The target is a type VI secretion protein from Burkholderiaceae, with the sequence: MKKLLSLISLTLAVTGVNAQQADAPLLQSMTAPWNTFIFISTDMPQQSVIALAREASLSRSVIVLTGFSGGDNTLTSTQAYVAQINNICCAKQPGRWIVDPVLTRRYQVKTAPSFVVARGSGEAASEYSKVSGNISLAQALKYFAQDSKIQAARDYAKSVYTNTYGNKF

The starting design is a 68-residue minibinder, with the sequence: MSLYFALEVPRANRDEAERLASHLLSPDGKDVIDREGDIVIPPGQVVRHYLLDDPERNRVRVFLEVPV

The two are predicted to dock like this:
Amino acid sequence: MKKLLSLISLTLAVTGVNAQQADAPLLQSMTAPWNTFIFISTDMPQQSVIALAREASLSRSVIVLTGFSGGDNTLTSTQAYVAQINNICCAKQPGRWIVDPVLTRRYQVKTAPSFVVARGSGEAASEYSKVSGNISLAQALKYFAQDSKIQAARDYAKSVYTNTYGNKF
Amino acid sequence: MSLYFALEVPRANRDEAERLASHLLSPDGKDVIDREGDIVIPPGQVVRHYLLDDPERNRVRVFLEVPV
Repeated sequence: MKKLLSLISLTLAVTGVNAQQADAPLLQSMTAPWNTFIFISTDMPQQSVIALAREASLSRSVIVLTGFSGGDNTLTSTQAYVAQINNICCAKQPGRWIVDPVLTRRYQVKTAPSFVVARGSGEAASEYSKVSGNISLAQALKYFAQDSKIQAARDYAKSVYTNTYGNKF
Repeated sequence: MSLYFALEVPRANRDEAERLASHLLSPDGKDVIDREGDIVIPPGQVVRHYLLDDPERNRVRVFLEVPV
């Protein structure tokens, strides 16, 4: 296997130290050839968020925190929200949480929850699939595996489902 | 564990984005707000930053790590 040093020198030569990159699971996701994103909002029922965060942790999916907060939209309140959910579902395998308005715009996400499977840097309609609705990640991945118009997205979604849930279709 | 904030800049602005991210690590840096104005990150709250080039889009993605 190649050393982490060679990977870091190819990917992140400008940001610095090897150990920080190797210890950032979110960055592993953001450099992957395909990604799964789960868009959630703090105004969703907490039990729904906990369930999705658990599935995201198991599947190494990225949780994109979006939506309209009331008047209390501070860094501290956002940190507290993420900590609360993660401590309930995911203390042993923390989730990968990001606030990223670029992704919300790229995939034209208008409601939560929404689920996206996407080729890494792709933003064209032929490079991602999206489904919105109050469903589980397992249901979203089955939908993508069966109904995405993009063969690579179907194959990726099937792989994520199988690796996460251990089931055949 | 960490929460990440992300933004995107043109590759021409890469050095400026690096300097801005470095200011967020310093207690005497300036506040940063995302372009939508939703969340303000005060200086000294970011513990690490990462820049990922996206040459296909002529962009740089900047990730700011905040502890949770």

The site centres on the target strand from Trp97 to Asp100, which pairs with the binder's first strand through backbone hydrogen bonds. Target helices flank it with two nonpolar patches, one around Leu26, Leu27 and Met30, the other around Leu75 and Val82. Target Asp100, Arg105, Arg106 and Glu123 form a charged margin. All structures and binding effects described here are computed, not measured. Each design derives from the best so far, called the parent, and is compared with it.

## Design 1: Arg14→Lys and Glu56→Lys

The substitutions under evaluation are Arg14→Lys and Glu56→Lys, and the resulting binder is predicted to be about as tight as the parent. Helix position 14 makes no lasting target contact with either side chain. Loop residue Glu56 only grazes target Arg119 and Ser121, so its replacement probably forfeits little. The starting design remains the parent.

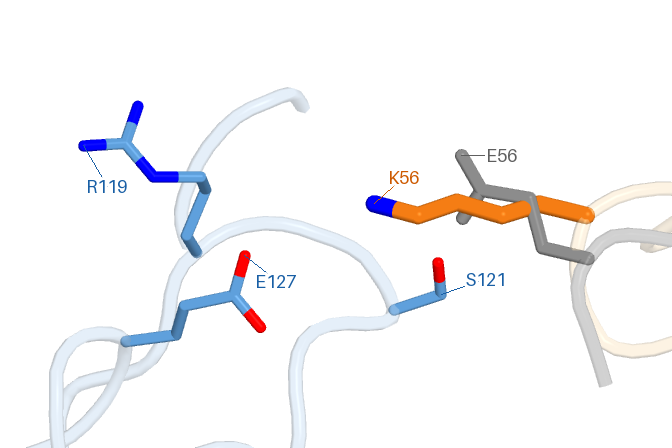
Glu56→Lys is shown with the old side chain in gray, the new in orange, and target Arg119, Ser121 and Glu127 in blue. The close-ups each come from a single predicted structure, whose polar contacts are dashed; the text goes by what most predictions agree on, which may be fewer bonds.

## Design 2: Arg35→Glu and Arg48→Gln

The Arg35→Glu, Arg48→Gln mutant is expected to bind much as the parent does. Neither arginine steadily engages the target, nor does Gln48 on the fourth strand. In its loop, Glu35 gains a salt bridge with target Arg105, but the cost of desolvating the charges may cancel their attraction. Neither substitution is kept.

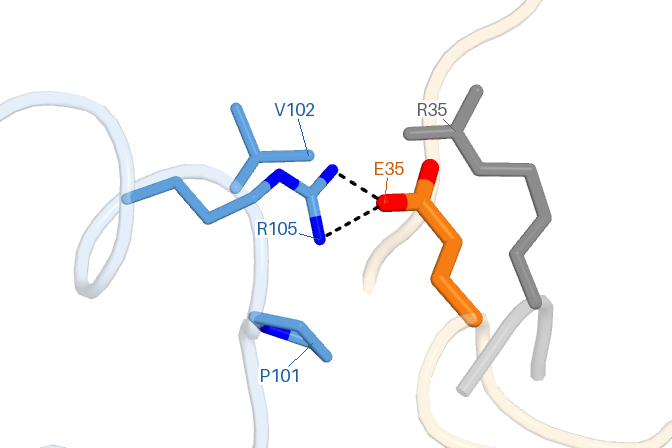
Arg35→Glu is shown with target Pro101, Val102 and Arg105.

## Design 3: Leu52→Tyr and Phe63→Asp

For Leu52→Tyr with Phe63→Asp, the predicted effect on binding is strongly unfavorable. Leu52, on the fourth strand, lies against target Leu27 and Thr31, while Phe63, on the fifth, covers target Leu27, Met30 and Ile98. Each replacement retains only Leu27. Placing a carboxylate on this nonpolar patch is a likely penalty, although the two effects cannot be separated. The parent stands.

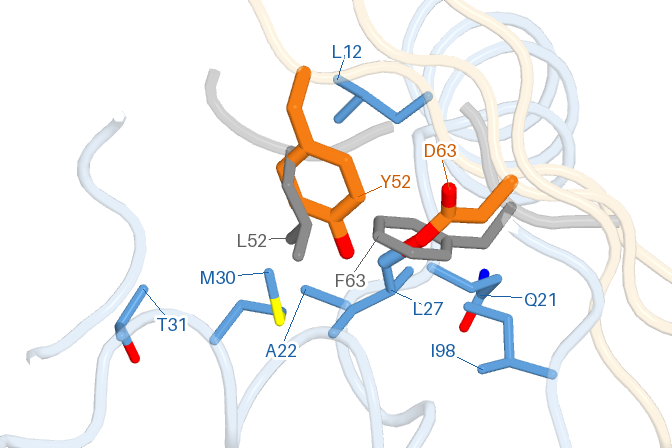
Leu52→Tyr and Phe63→Asp are shown with target Leu27, Met30, Thr31 and Ile98.

## Design 4: Tyr4→Phe and His23→Ser

The computed effect of Tyr4→Phe and His23→Ser on affinity is beneficial. On the first strand, Phe4 preserves tyrosine's packing against target Leu26, Leu27 and Ile98 and its backbone hydrogen bonds to Trp97 and Val99. Helix position 23 stays out of the interface. The binder shifts, bringing its Ile39 onto target Leu75. Removing a hydroxyl may suit the nonpolar surroundings, but neither substitution is tested alone. This design becomes the parent.

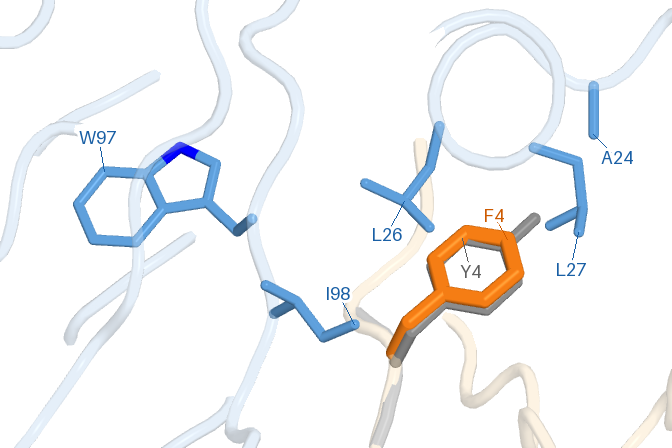
Tyr4→Phe is shown with target Leu26, Leu27, Trp97 and Ile98.

## Design 5: Arg14→Gln and Glu18→Met

Arg14→Gln and Glu18→Met, applied to the new parent, yield a looser predicted binder. Neither helix position has a stable target contact before or after, so local contacts do not explain the result. The binder does move, and its Ile39 leaves target Phe68 and Leu75. Both substitutions are dropped.

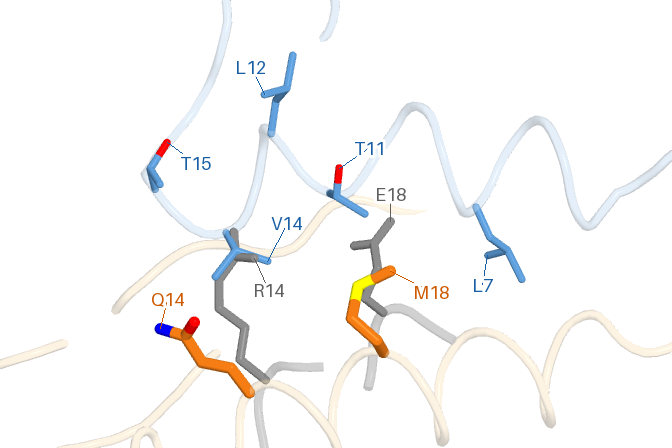
Arg14→Gln and Glu18→Met are shown with target Leu7, Thr11, Leu12, Val14 and Thr15.

## Design 6: Gly37→Thr and Phe63→Tyr

After Gly37→Thr and Phe63→Tyr, the modelled binder holds the target about as tightly as the parent does. Loop residue Gly37 only brushes target Asn73, whereas threonine rests on target Phe68. Tyr63 keeps phenylalanine's partners and adds target Leu26. Losses elsewhere, including binder Arg61 against target Val102, may offset these gains. The parent is unchanged.

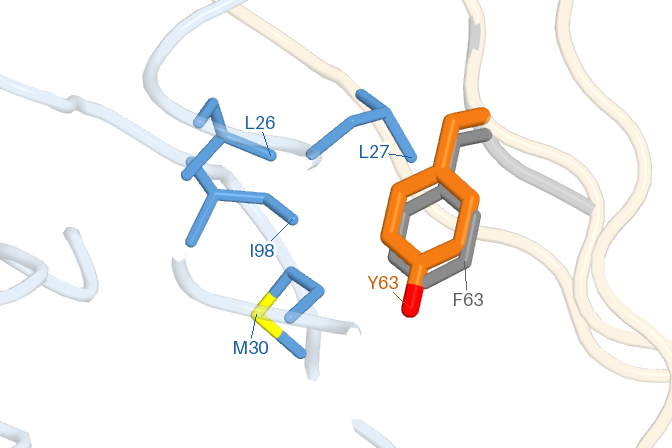
Phe63→Tyr is shown with target Leu26, Leu27, Met30 and Ile98.

## Design 7: Pro42→Asn and Phe63→Tyr

Here Pro42→Asn is evaluated with Phe63→Tyr, and the result is predicted to bind about as tightly as the parent. Asn42 gives up the loop's marginal contact with target Leu75, and Tyr63 again reaches target Leu26. Position 63 appears to tolerate a hydroxyl when the aromatic ring remains. Neither change is carried forward.

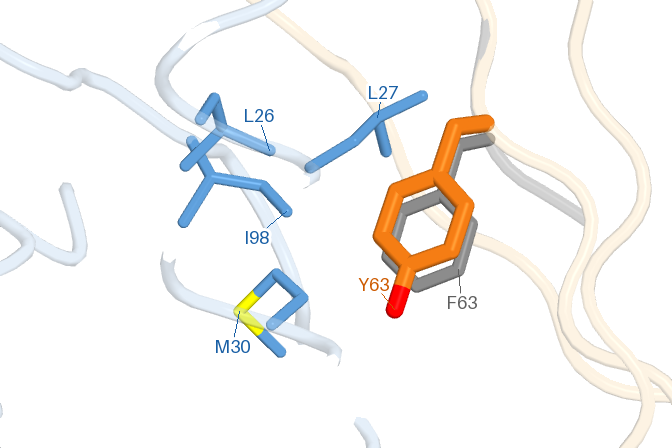
Phe63→Tyr is drawn beside target Leu26, Leu27, Met30 and Ile98.

## Design 8: Leu3→Phe and Glu8→Leu

The Leu3→Phe, Glu8→Leu mutant is expected to bind less avidly than the parent. Both positions lie on the first strand. The bulkier Phe3 keeps target Trp97 but exchanges Val82 and Ile98 for Leu75, Thr78 and Gln79. Leu8 still meets target Val102 but cannot reproduce glutamate's salt bridge with target Arg106. Either the repacking or the lost charge could be responsible, and the parent is retained.

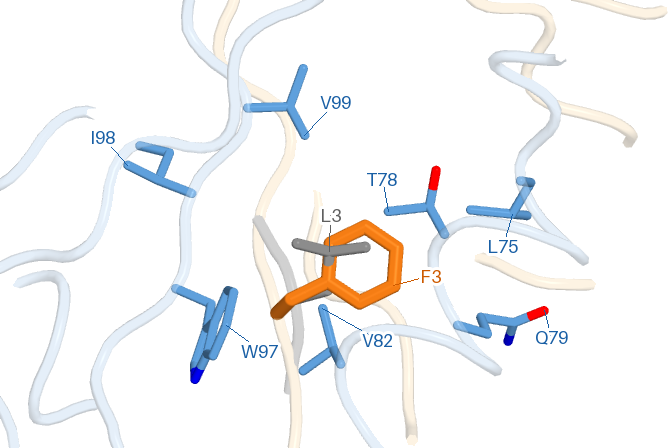
Leu3→Phe is shown with target Leu75, Thr78, Gln79, Val82, Trp97 and Ile98.

## Design 9: Ser2→Ala and Ala6→Tyr

For Ser2→Ala with Ala6→Tyr, the computed effect on binding is unfavorable. Position 2 only skims target Trp97 in either form. Further along the first strand, Ala6 sits against target Ile98 and Asp100, and tyrosine adds Met30, Val102 and Leu103. However, binder Phe4 loses target Leu27 and Ile98, suggesting that the large ring gains its contacts by disturbing existing ones. The design is set aside.

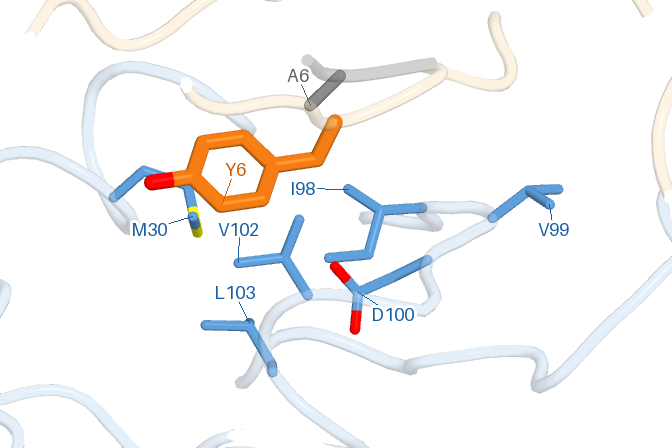
Ala6→Tyr is shown with target Met30, Ile98, Asp100, Val102 and Leu103.

## Design 10: Met1→Ile and Asp38→Ser

The predicted effect of Met1→Ile and Asp38→Ser on affinity is detrimental. At the amino terminus, isoleucine meets target Asn86 and Pro94 as methionine does. On the third strand, Asp38 makes a backbone hydrogen bond to target Asn73, which Ser38 scarcely reaches. Losing that bond as the binder shifts may matter, though a poorer fit of Ile1 cannot be excluded. Neither is adopted.

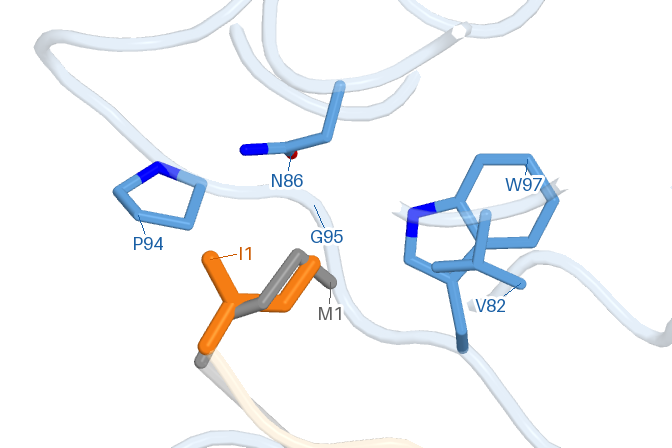
Met1→Ile is shown with target Asn86, Pro94 and Trp97.

## Design 11: Glu8→Arg and Arg57→Glu

Glu8→Arg and Arg57→Glu, applied together, yield a looser binder in the prediction. Arg8 pairs with target Asp100 but sets a positive charge beside target Arg106, glutamate's former partner, and binder Arg61 loses its own bridge to Asp100. At loop position 57, glutamate forfeits arginine's hydrogen bonds to target Ser121 and salt bridges with Glu123 and Glu127, touching only Ala124. Both reversals plausibly spoil the charge match, and the parent stands.

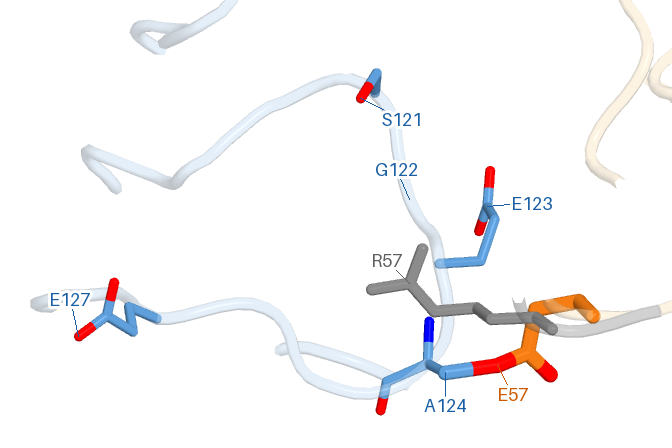
Arg57→Glu is shown with target Ser121, Glu123, Ala124 and Glu127.

## Design 12: Phe5→Thr and Glu8→Met

After Phe5→Thr and Glu8→Met, the binder is predicted to hold the target more loosely than the parent does. On the first strand, Thr5 replaces the ring's packing against target Leu75 and Val99 with a hydrogen bond to the Val99 backbone. Met8 keeps target Val102 but lacks the bridge to Arg106. The new bond probably cannot repay these losses, and both changes are discarded.

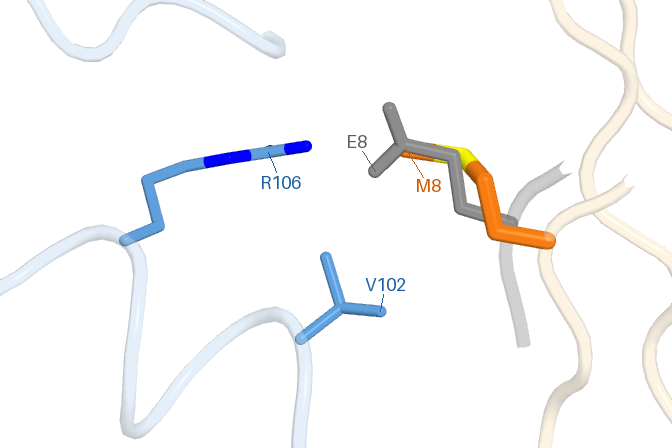
Glu8→Met is shown with target Val102 and Arg106.

## Design 13: Ser22→Val and Arg57→Glu

The pair evaluated is Ser22→Val and Arg57→Glu, and the modelled binder is looser than the parent. Helix position 22 forms no persistent contact in either version. Glu57 again abandons target Ser121, Glu123 and Glu127, this time resting on Gly122. With binder Glu8 intact, the result more directly suggests that this acidic target loop prefers a positive partner. The parent is kept.

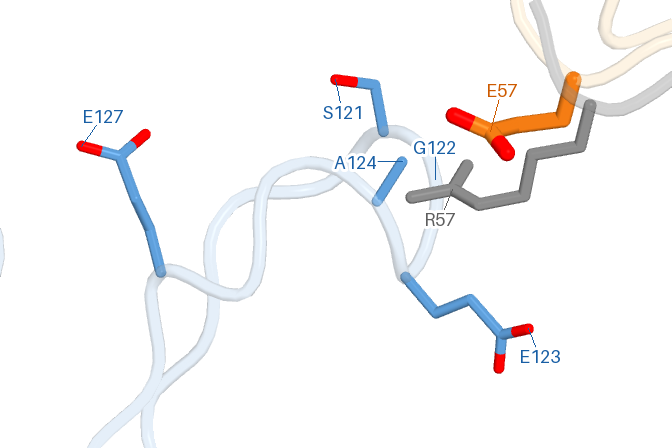
Arg57→Glu is shown with target Ser121, Gly122, Glu123 and Glu127.

## Design 14: Glu8→Lys and Leu25→Val

The Glu8→Lys, Leu25→Val mutant is expected to bind less avidly than the parent. Helix position 25 remains outside the interface. Lys8 leaves target Val102 and Arg106 for Pro101, close to the like charge of Arg105, and binder Glu36 loses its bridge to that arginine. The missing negative charge is a plausible common cause across the position 8 variants. The parent is unchanged.

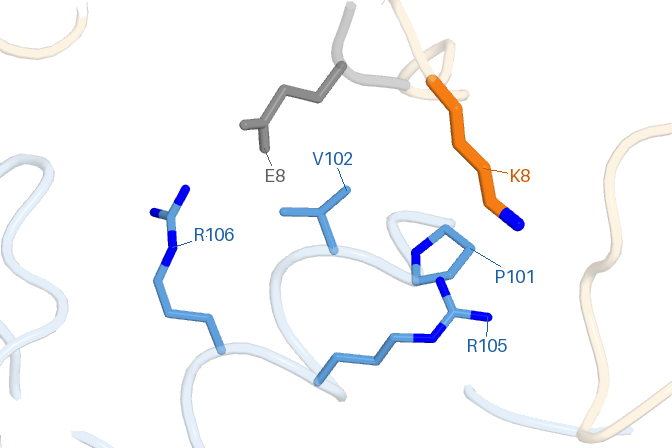
Glu8→Lys is shown with target Pro101, Val102, Arg105 and Arg106.

## Design 15: Leu3→Ile and Phe5→Ile

For Leu3→Ile with Phe5→Ile, the predicted effect on binding is favorable. Ile3 retains target Val82 and Trp97 while releasing Ile98, and Ile5 keeps target Leu75 while exchanging Val99 for Phe68. The binder resettles, with its Ile39 on target Pro101 and its Pro42 on target Leu75. Isoleucine is hydrophobic and β-branched, so it may support the strand's conformation while fitting this patch, although neither substitution can be credited alone. This design becomes the parent.

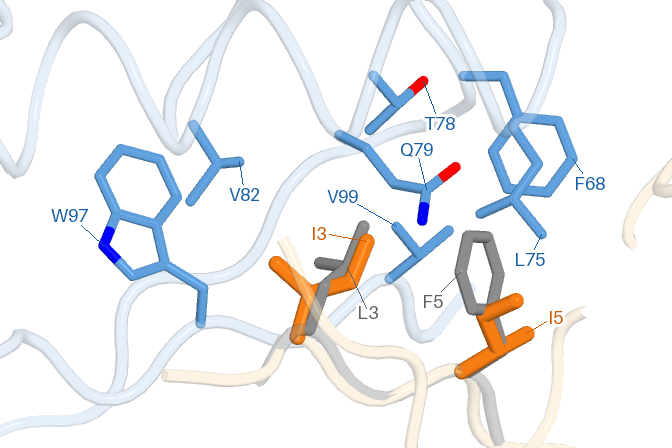
Leu3→Ile and Phe5→Ile are shown with target Phe68, Leu75, Val82, Trp97 and Val99.

## Design 16: Ile5→Thr and Gln45→Asn

The computed effect of Ile5→Thr and Gln45→Asn on affinity is severely detrimental. Thr5 again bonds to the backbone of target Val99 but loses isoleucine's packing against Phe68 and Leu75. Loop residue Gln45 also lies on target Leu75, which the shorter asparagine hardly reaches. Since threonine is also β-branched, uncovering this nonpolar surface is a likelier cause than altered strand preference. Neither change is kept.

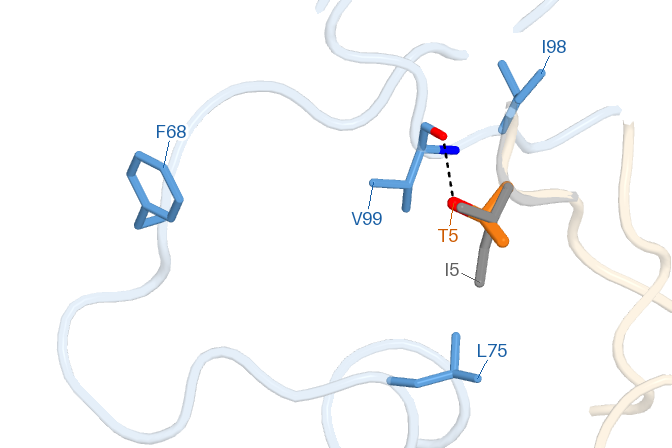
Ile5→Thr is shown with target Phe68, Leu75, Ile98 and Val99.

## Design 17: Asn13→Asp and Phe63→Tyr

Asn13→Asp and Phe63→Tyr, applied to the parent, yield a binder of roughly equivalent predicted affinity. Loop position 13 has no consistent target partner with either residue. Tyr63 once more adds target Leu26 to Leu27, Met30 and Ile98 without evident benefit, and the parent is retained.

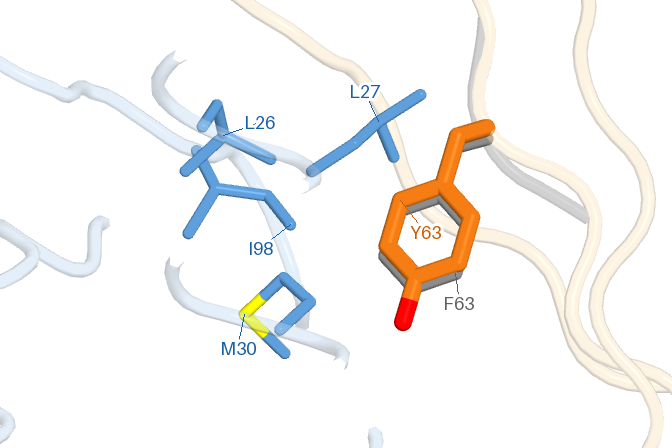
Phe63→Tyr appears with target Leu26, Leu27, Met30 and Ile98.

## The resulting design and the target's preferences

The best predicted binder overall is design 15, which improves on the start and carries Leu3→Ile, Tyr4→Phe, Phe5→Ile and His23→Ser. Its sequence is: MSIFIALEVPRANRDEAERLASSLLSPDGKDVIDREGDIVIPPGQVVRHYLLDDPERNRVRVFLEVPV

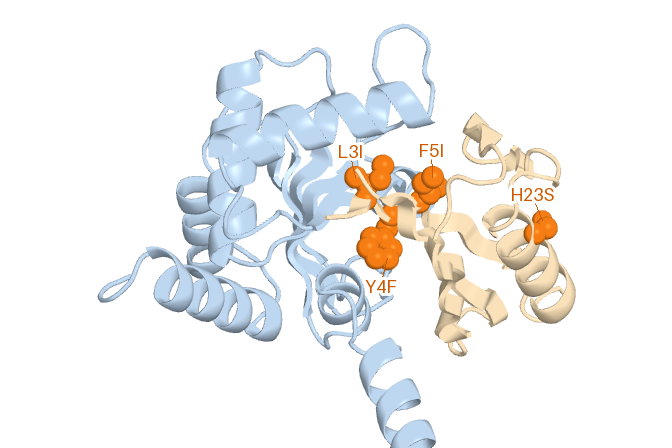
The final complex is shown with the target in pale blue, the binder in pale orange, and side chains that differ from the start as orange spheres.

The predictions favor a binder strand that pairs with target Trp97 and Val99 and presents nonpolar side chains on both faces. Isoleucines at binder positions 3 and 5 suit the surface formed by target Phe68, Leu75, Val82 and Trp97. On the other face, phenylalanine at 4 and a small residue at 6 meet target Ile98, while binder Leu52 and an aromatic ring at 63, either phenylalanine or tyrosine, cover the patch around target Leu27. At the margin, the favored charges are glutamate at binder position 8, facing target Arg106, and arginine at 57, facing target Glu123.

Because the substitutions come in pairs, these individual preferences remain inferences. The predictions argue against a small polar residue at binder position 5, a charge at 63, bulky rings at 3 or 6, and loss of the charge pairs at 8 and 57. They favor preserving the existing packing and salt bridges over adding contacts that displace them.